Substitutions in a minibinder against Mth938 domain-containing protein

The target was Mth938 domain-containing protein, represented by this sequence: MDKVSPKILSVSWGHLEVDGLGTGKDFRLFPGGGRAWDWSETGTRHKPGIQPADVEELISHGATTVVLSQGMDMKLHVDQATLKFLQNRGITTHVAETRQAVTIYNTLAENTPVGGLFHSTC

The starting binder had this sequence: MKNKGFTEEEIEELVVQIYDAYSFLFNQKDKSEGEKKKFKEFEKLVKFLHENKDPENLEKLIRKMLKTLERFKDKYPIVREAYDYMEKLLQ

Backbone model:
Amino acid sequence: MDKVSPKILSVSWGHLEVDGLGTGKDFRLFPGGGRAWDWSETGTRHKPGIQPADVEELISHGATTVVLSQGMDMKLHVDQATLKFLQNRGITTHVAETRQAVTIYNTLAENTPVGGLFHSTC
Amino acid sequence: MKNKGFTEEEIEELVVQIYDAYSFLFNQKDKSEGEKKKFKEFEKLVKFLHENKDPENLEKLIRKMLKTLERFKDKYPIVREAYDYMEKLLQ
Repeated sequence: MDKVSPKILSVSWGHLEVDGLGTGKDFRLFPGGGRAWDWSETGTRHKPGIQPADVEELISHGATTVVLSQGMDMKLHVDQATLKFLQNRGITTHVAETRQAVTIYNTLAENTPVGGLFHSTC
Repeated sequence: MKNKGFTEEEIEELVVQIYDAYSFLFNQKDKSEGEKKKFKEFEKLVKFLHENKDPENLEKLIRKMLKTLERFKDKYPIVREAYDYMEKLLQ
């Protein structure tokens, strides 16, 4: 049974709307679902940014492609360790500004087990 | 006093510190009513900063933010860090 990654319905500063999950500022999304992305769970900061621990749940839910948003002001970094972690596991990775990341993710969600981390502020 | 008193590096670090504190406080679920009020005040200032990427009087904005963060700085190290950096800039 193939799980479908939920579509992002809208994005603006401080606001994401995800089909079936409601609204929020930050989301982690994966095949079959998603949830609010609380940076305090892993200790993430804008610098050095997204950590391997932030992407583990995406992979555990079957993502073979991952989209990482950098914020709408491009202030969220992706730690080099995270890129290496994904590469070592054969996971195709896209890194982009949040509006562009949403477009990439929604396109992939049509036919790919895609996961993503979405940050709708800075 | 406008942005002329701060270097680009200082402004970049300021923005990162403010945004880290905002993300943290946004996610605190058990805010008291007084904390909710102060968070909303801080949130308005964060939105103002985003909308006015080069605010006319950055020093005044920093002073307003410091007042809103007083409620949180002793509870949360990430907020204390941002608070201390902002005070340093005003010296």

Every structure and binding effect described here was predicted by computation, and none was measured.

The first step was V16L, in helix 1 of the binder, where Val16 only grazed the target's His46 and Lys47. Predicted target engagement improved relative to the starting design. Leu16 rested against the target's Lys47, probably because its extra carbon let it reach the hydrocarbon stretch of the lysine side chain. The substitution was kept, and this design became the current lead.

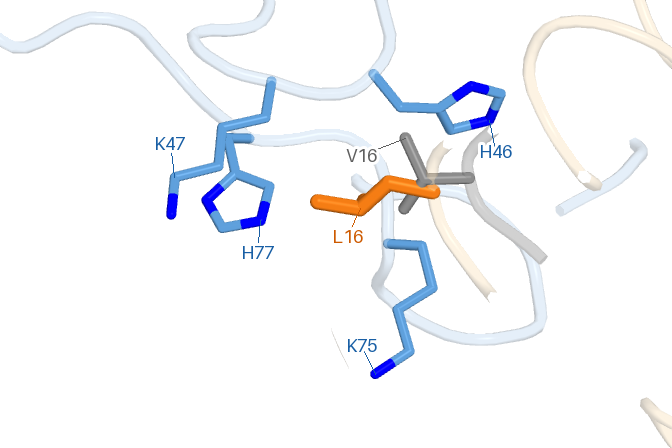
V16L near the target's His46, Lys47, Lys75 and His77, with the old side chain in gray, the new one in orange and target residues in blue. Here and below, any dashes link polar atoms that lie close in one sampled model; the description keeps to bonds found in a majority of the models.

Next came D20Q, also in helix 1. Asp20 lay against the target's Arg45, formed a salt bridge with it, and hydrogen-bonded to the backbone and side chain of the target's His46. The substitution hurt predicted binding badly. Gln20 still touched both residues, but those polar bonds were gone, as was the salt bridge from the binder's Glu12 to the target's Lys75. A longer, neutral side chain apparently could not replace the short acid, and Asp20 stayed.

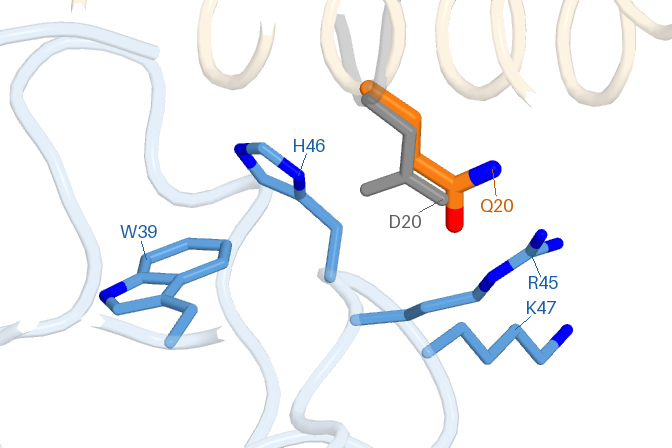
D20Q with the target's Trp39, Arg45, His46 and Lys47.

F26D replaced a helix 1 ring that leaned on the target's Lys25. The model suggested that recognition of the target was essentially unaffected. The binder's new Asp26 kept that contact and added a salt bridge, while its Tyr22 gained a hydrogen bond and its Glu43 a salt bridge to the same lysine. These polar gains may have offset the loss of the ring. With no net benefit, the current lead kept Phe26.

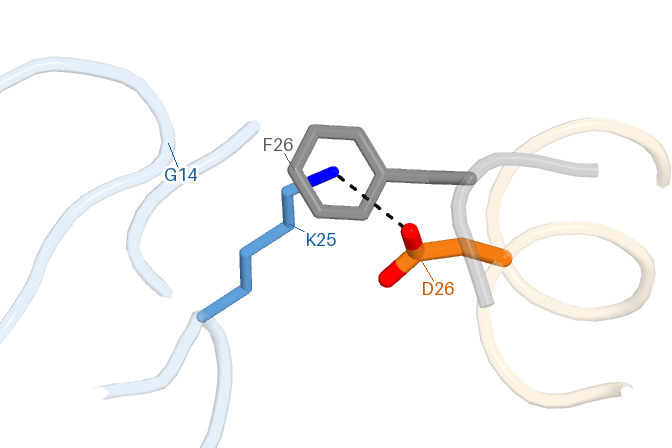
F26D beside the target's Gly14 and Lys25.

E12K reversed the charge of Glu12, the helix 1 residue paired with the target's Lys75. With this substitution, the binder's predicted affinity slipped. Lys12 found no lasting partner on the target. Beyond removing a salt bridge, it brought a positive charge toward another positive charge, and that repulsion was a plausible cause. It was not carried forward.

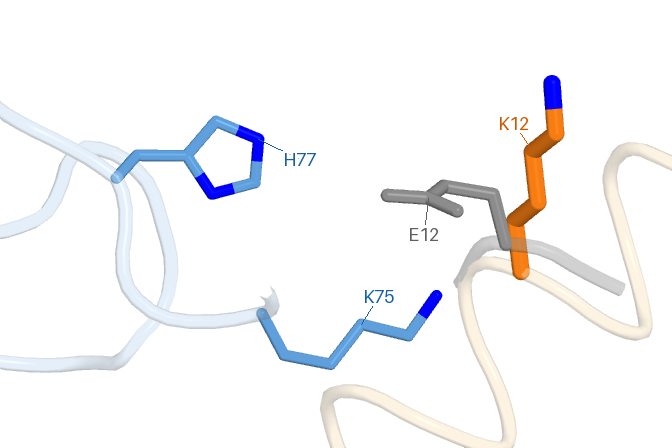
E12K near the target's Lys75 and His77.

I78L altered helix 4, where the binder's Ile78 sat against the target's Arg45. Computed affinity was maintained at about the level of the current lead. Leu78 made the same contact, suggesting that either hydrophobic shape could lie along the arginine. Ile78 was retained.

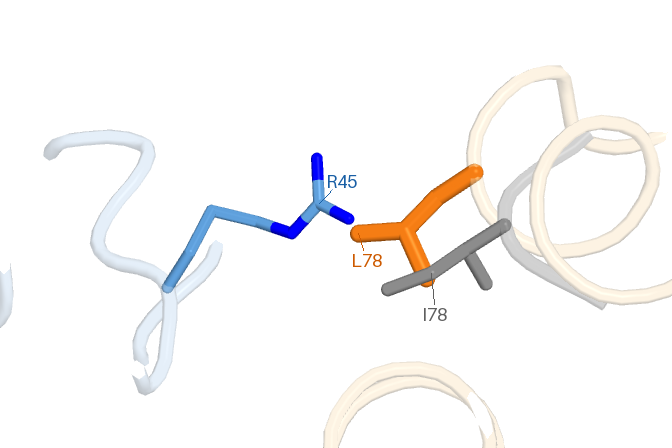
I78L next to the target's Arg45.

S23Y put a large aromatic residue in place of Ser23, which hydrogen-bonded from helix 1 to the target's Lys25. When it was applied, predicted binding went down. Tyr23 reached the target's Asp26, Trp39 and His119 and hydrogen-bonded to Asp26 and the backbone of Trp37, but no longer bonded to Lys25. The added contacts did not explain the decline; perhaps burying polar groups under the ring cost more than it returned. Ser23 stayed.

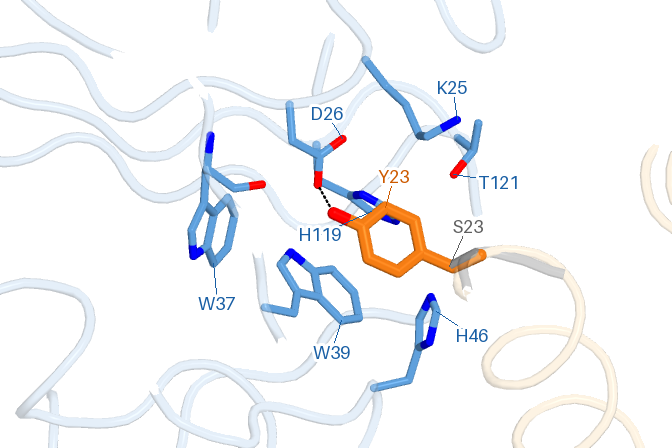
S23Y among the target's Lys25, Asp26, Trp37, Trp39, His46, His119 and Thr121.

L16N returned to the leucine that rested on the target's Lys47. Modelled engagement was reduced relative to the current lead. Asn16 only brushed the target's His46 and Lys47, and the binder's Glu12 switched its salt bridge from the target's Lys75 to that Lys47. Taken with the valine result, this suggested that the position benefited from both reach and a nonpolar surface. Leu16 was kept.

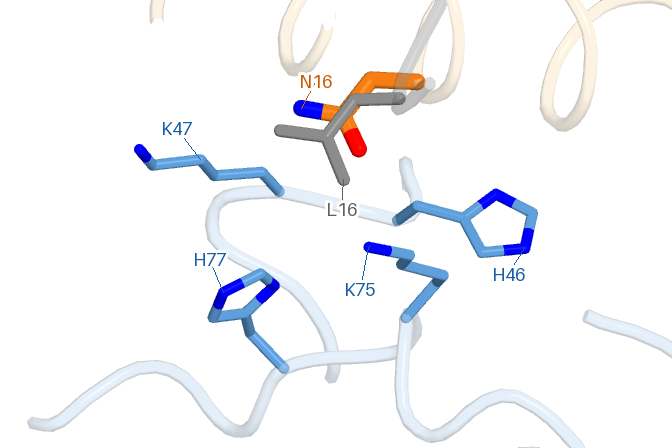
L16N with the target's His46, Lys47, Lys75 and His77.

The following step was Y19K. From helix 1, Tyr19 touched the target's His46, Asp73, Lys75 and Cys122, and hydrogen-bonded to Asp73. The substitution did severe harm to predicted binding. Lys19 still contacted His46, Lys75 and Cys122 and formed a salt bridge with Asp73, though the binder's Glu12 lost its bridge to Lys75. A flexible chain probably filled this site less well than a flat ring, and its charge may have clashed with Lys75. Tyr19 remained.

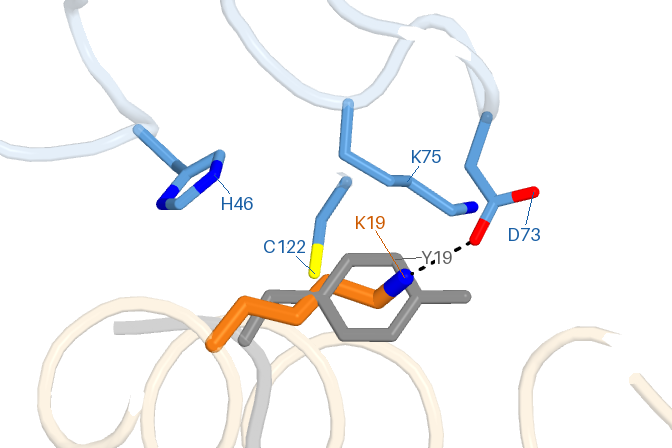
Y19K among the target's His46, Asp73, Lys75 and Cys122.

D20A trimmed Asp20 to a methyl group, removing the carboxylate that engaged the target's Arg45 and His46. The model suggested that this greatly hindered recognition. The binder could no longer be placed reliably on the target, so there were no new contacts to interpret. Alanine was unlikely to crowd the site, which pointed to the missing polar interactions as the cause. The current lead was unchanged.

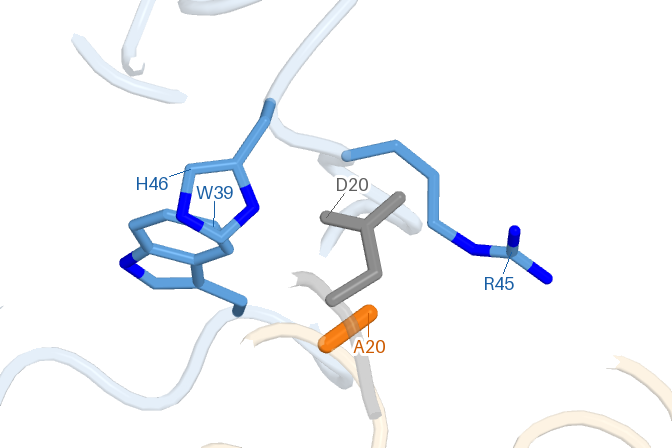
D20A with the target's Trp39, Arg45 and His46.

E81Q neutralized Glu81, a helix 4 residue that also formed a salt bridge with the target's Arg45. Here predicted affinity was preserved. Gln81 hydrogen-bonded to the arginine instead, which seemed to be enough, perhaps because the binder's Asp20 still supplied a countercharge. The substitution was not adopted.

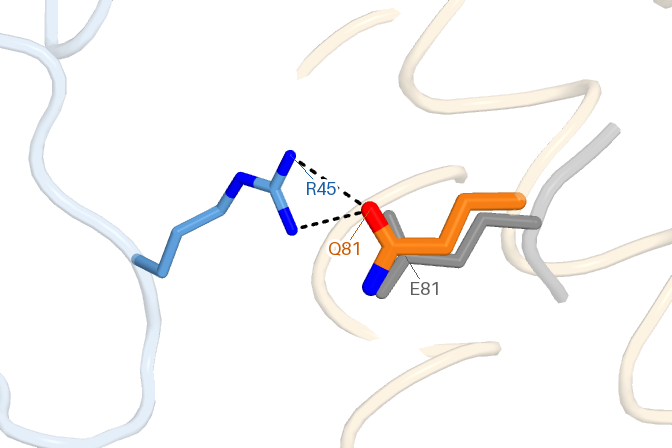
E81Q next to the target's Arg45.

N27D added a negative charge in helix 1, where Asn27 made only glancing contact with the target's Lys25. Computed affinity increased greatly over that of the current lead. Asp27 formed a salt bridge with Lys25, although it also sat close to the like charge of the target's Asp26. Asparagine and aspartate are nearly the same shape, so the gain most likely came from attraction to the lysine outweighing that repulsion. The design carrying V16L+N27D became the current lead.

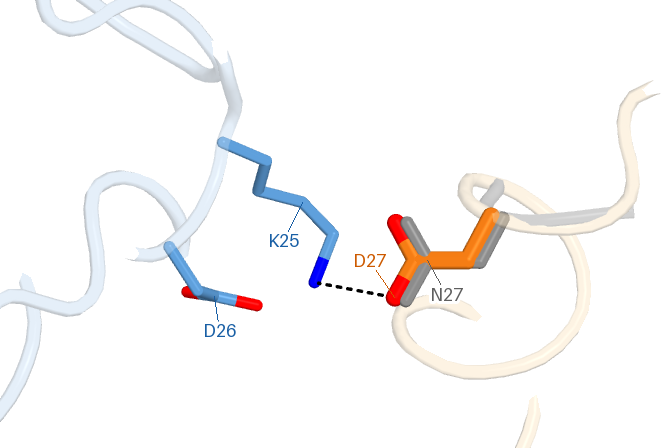
N27D beside the target's Lys25 and Asp26.

Y22W enlarged the ring of Tyr22, a helix 1 residue that nestled against the target's Trp13, Thr121 and Cys122 and hydrogen-bonded to Trp13. Predicted binding went down sharply. Trp22 kept Thr121 and Cys122 but lost Trp13. Elsewhere, the binder's Val15 came away from the target's Lys75, and its Tyr19 lost both the His46 contact and the hydrogen bond to Asp73. The bulkier ring, lacking a hydroxyl, seemed to unsettle the seating of the helix. Tyr22 stayed.

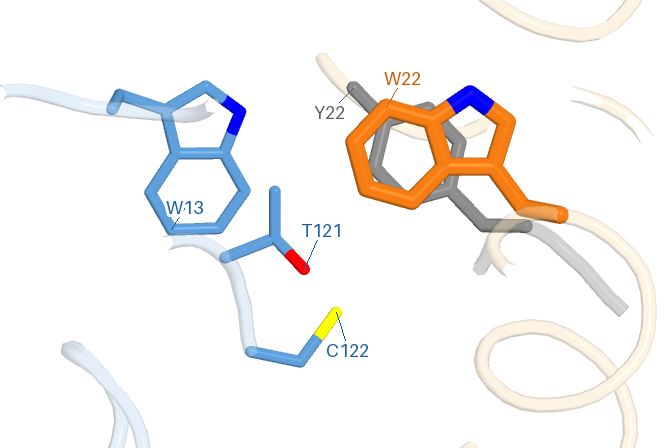
Y22W with the target's Trp13, Thr121 and Cys122.

E12D shortened the acid that formed a salt bridge with the target's Lys75. Modelled engagement was comparable to that of the current lead, even though Asp12 made no persistent contact with the target. The bridge therefore seemed dispensable, and the earlier decline with lysine was more likely due to its positive charge. Glu12 was retained.

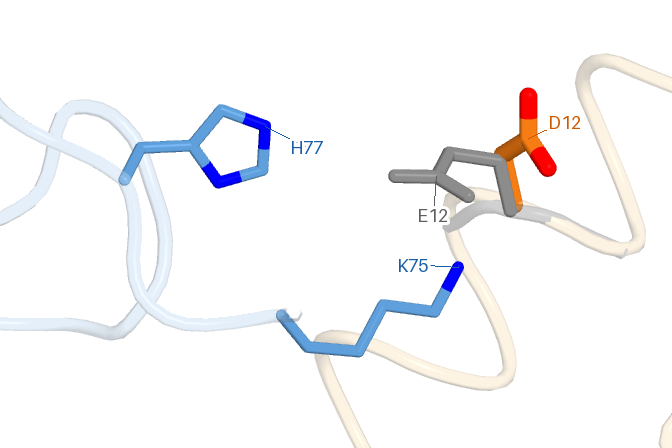
E12D near the target's Lys75 and His77.

Then came F26N, replacing a ring that in the current lead covered the target's Gly14 and Lys25. It hurt predicted binding a great deal. Asn26 touched only Lys25, and the binder's Tyr22 lost its hydrogen bond to the target's Trp13 and its contact with Cys122. The ring may have helped hold Tyr22 in place, and neutral asparagine offered no salt bridge in compensation, as aspartate had. That comparison was tentative, since F26D was tried before Asp27 was present. Phe26 was kept.

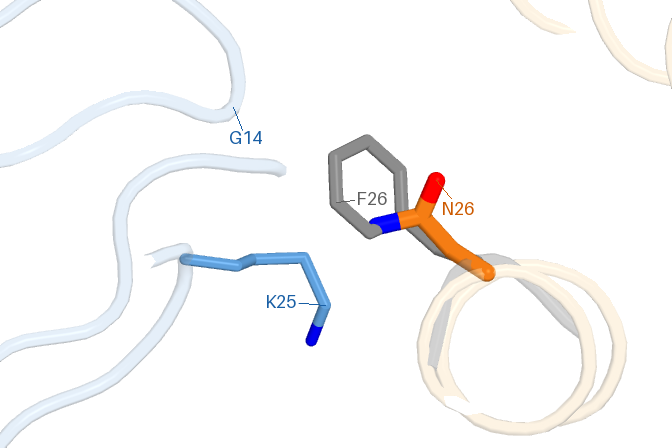
F26N beside the target's Gly14 and Lys25.

D20N preserved the size of Asp20 but removed its charge, at the site where it bonded to the target's Arg45 and His46. The model suggested that recognition was strongly hindered. Asn20 still touched Arg45 and kept the hydrogen bonds to His46, but lost the salt bridge and fitted less closely against the histidine. All the replacements tried here lacked a negative charge and fared far worse, making that charge the likeliest requirement. Asp20 remained.

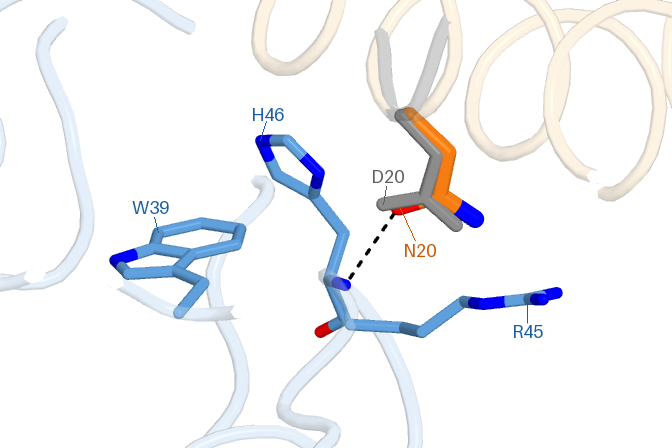
D20N with the target's Trp39, Arg45 and His46.

H50K changed helix 2, where the binder's His50 contacted the target's Trp13, Met72 and Asp73 and hydrogen-bonded to Asp73. With this substitution, predicted affinity held about steady. Lys50 stayed against Trp13 and Asp73 without the Met72 contact or the hydrogen bond, so those interactions appeared to contribute little, or to be offset by a positive charge near the aspartate. His50 was retained.

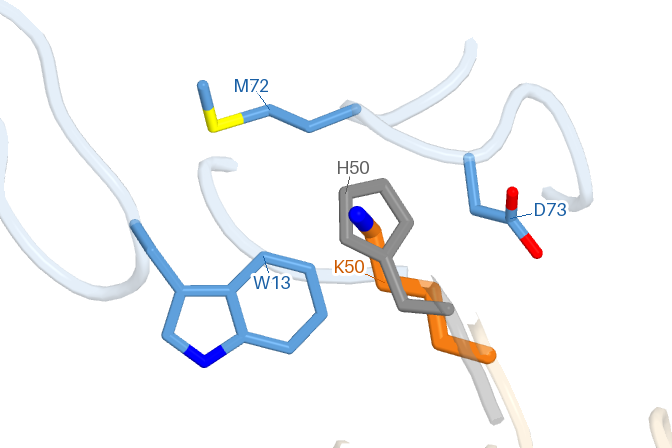
H50K among the target's Trp13, Met72 and Asp73.

The best design overall carried V16L+N27D and was predicted to bind far better than the start, with a confidently modelled interface. Its sequence was: MKNKGFTEEEIEELVLQIYDAYSFLFDQKDKSEGEKKKFKEFEKLVKFLHENKDPENLEKLIRKMLKTLERFKDKYPIVREAYDYMEKLLQ

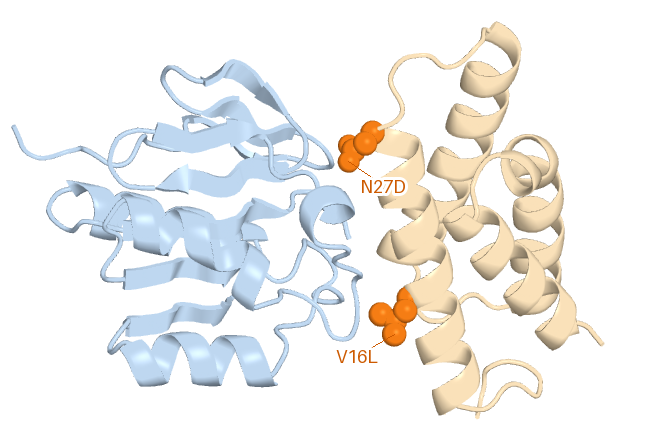
The whole final complex, with the target in pale blue, the binder in pale orange and the side chains that differ from the start as orange spheres.

The predictions favored a binder whose helix 1 carried the interface and placed acids against the target's basic residues: Asp20 at Arg45 and His46, and Asp27 at Lys25. They also favored aromatic residues along that helix, with Tyr19 among the target's His46, Asp73, Lys75 and Cys122, Tyr22 against its Trp13, Thr121 and Cys122, and Phe26 over its Gly14 and Lys25, although aspartate could stand in at 26 before Asp27 was added. Hydrophobic leucine suited binder position 16, opposite the target's Lys47, and serine suited 23 better than tyrosine. Binder positions 50, 78 and 81 tolerated the substitutions tried, and position 12 accepted either acid.

The changes to avoid, according to the predictions, were neutralizing binder position 20, putting lysine at 12 or 19, enlarging 22 or 23, and placing asparagine at 16 or 26. A new salt bridge or a wider set of contacts was not enough in itself. The favored substitutions strengthened a marginal contact while leaving the central aspartate and aromatic rings in place.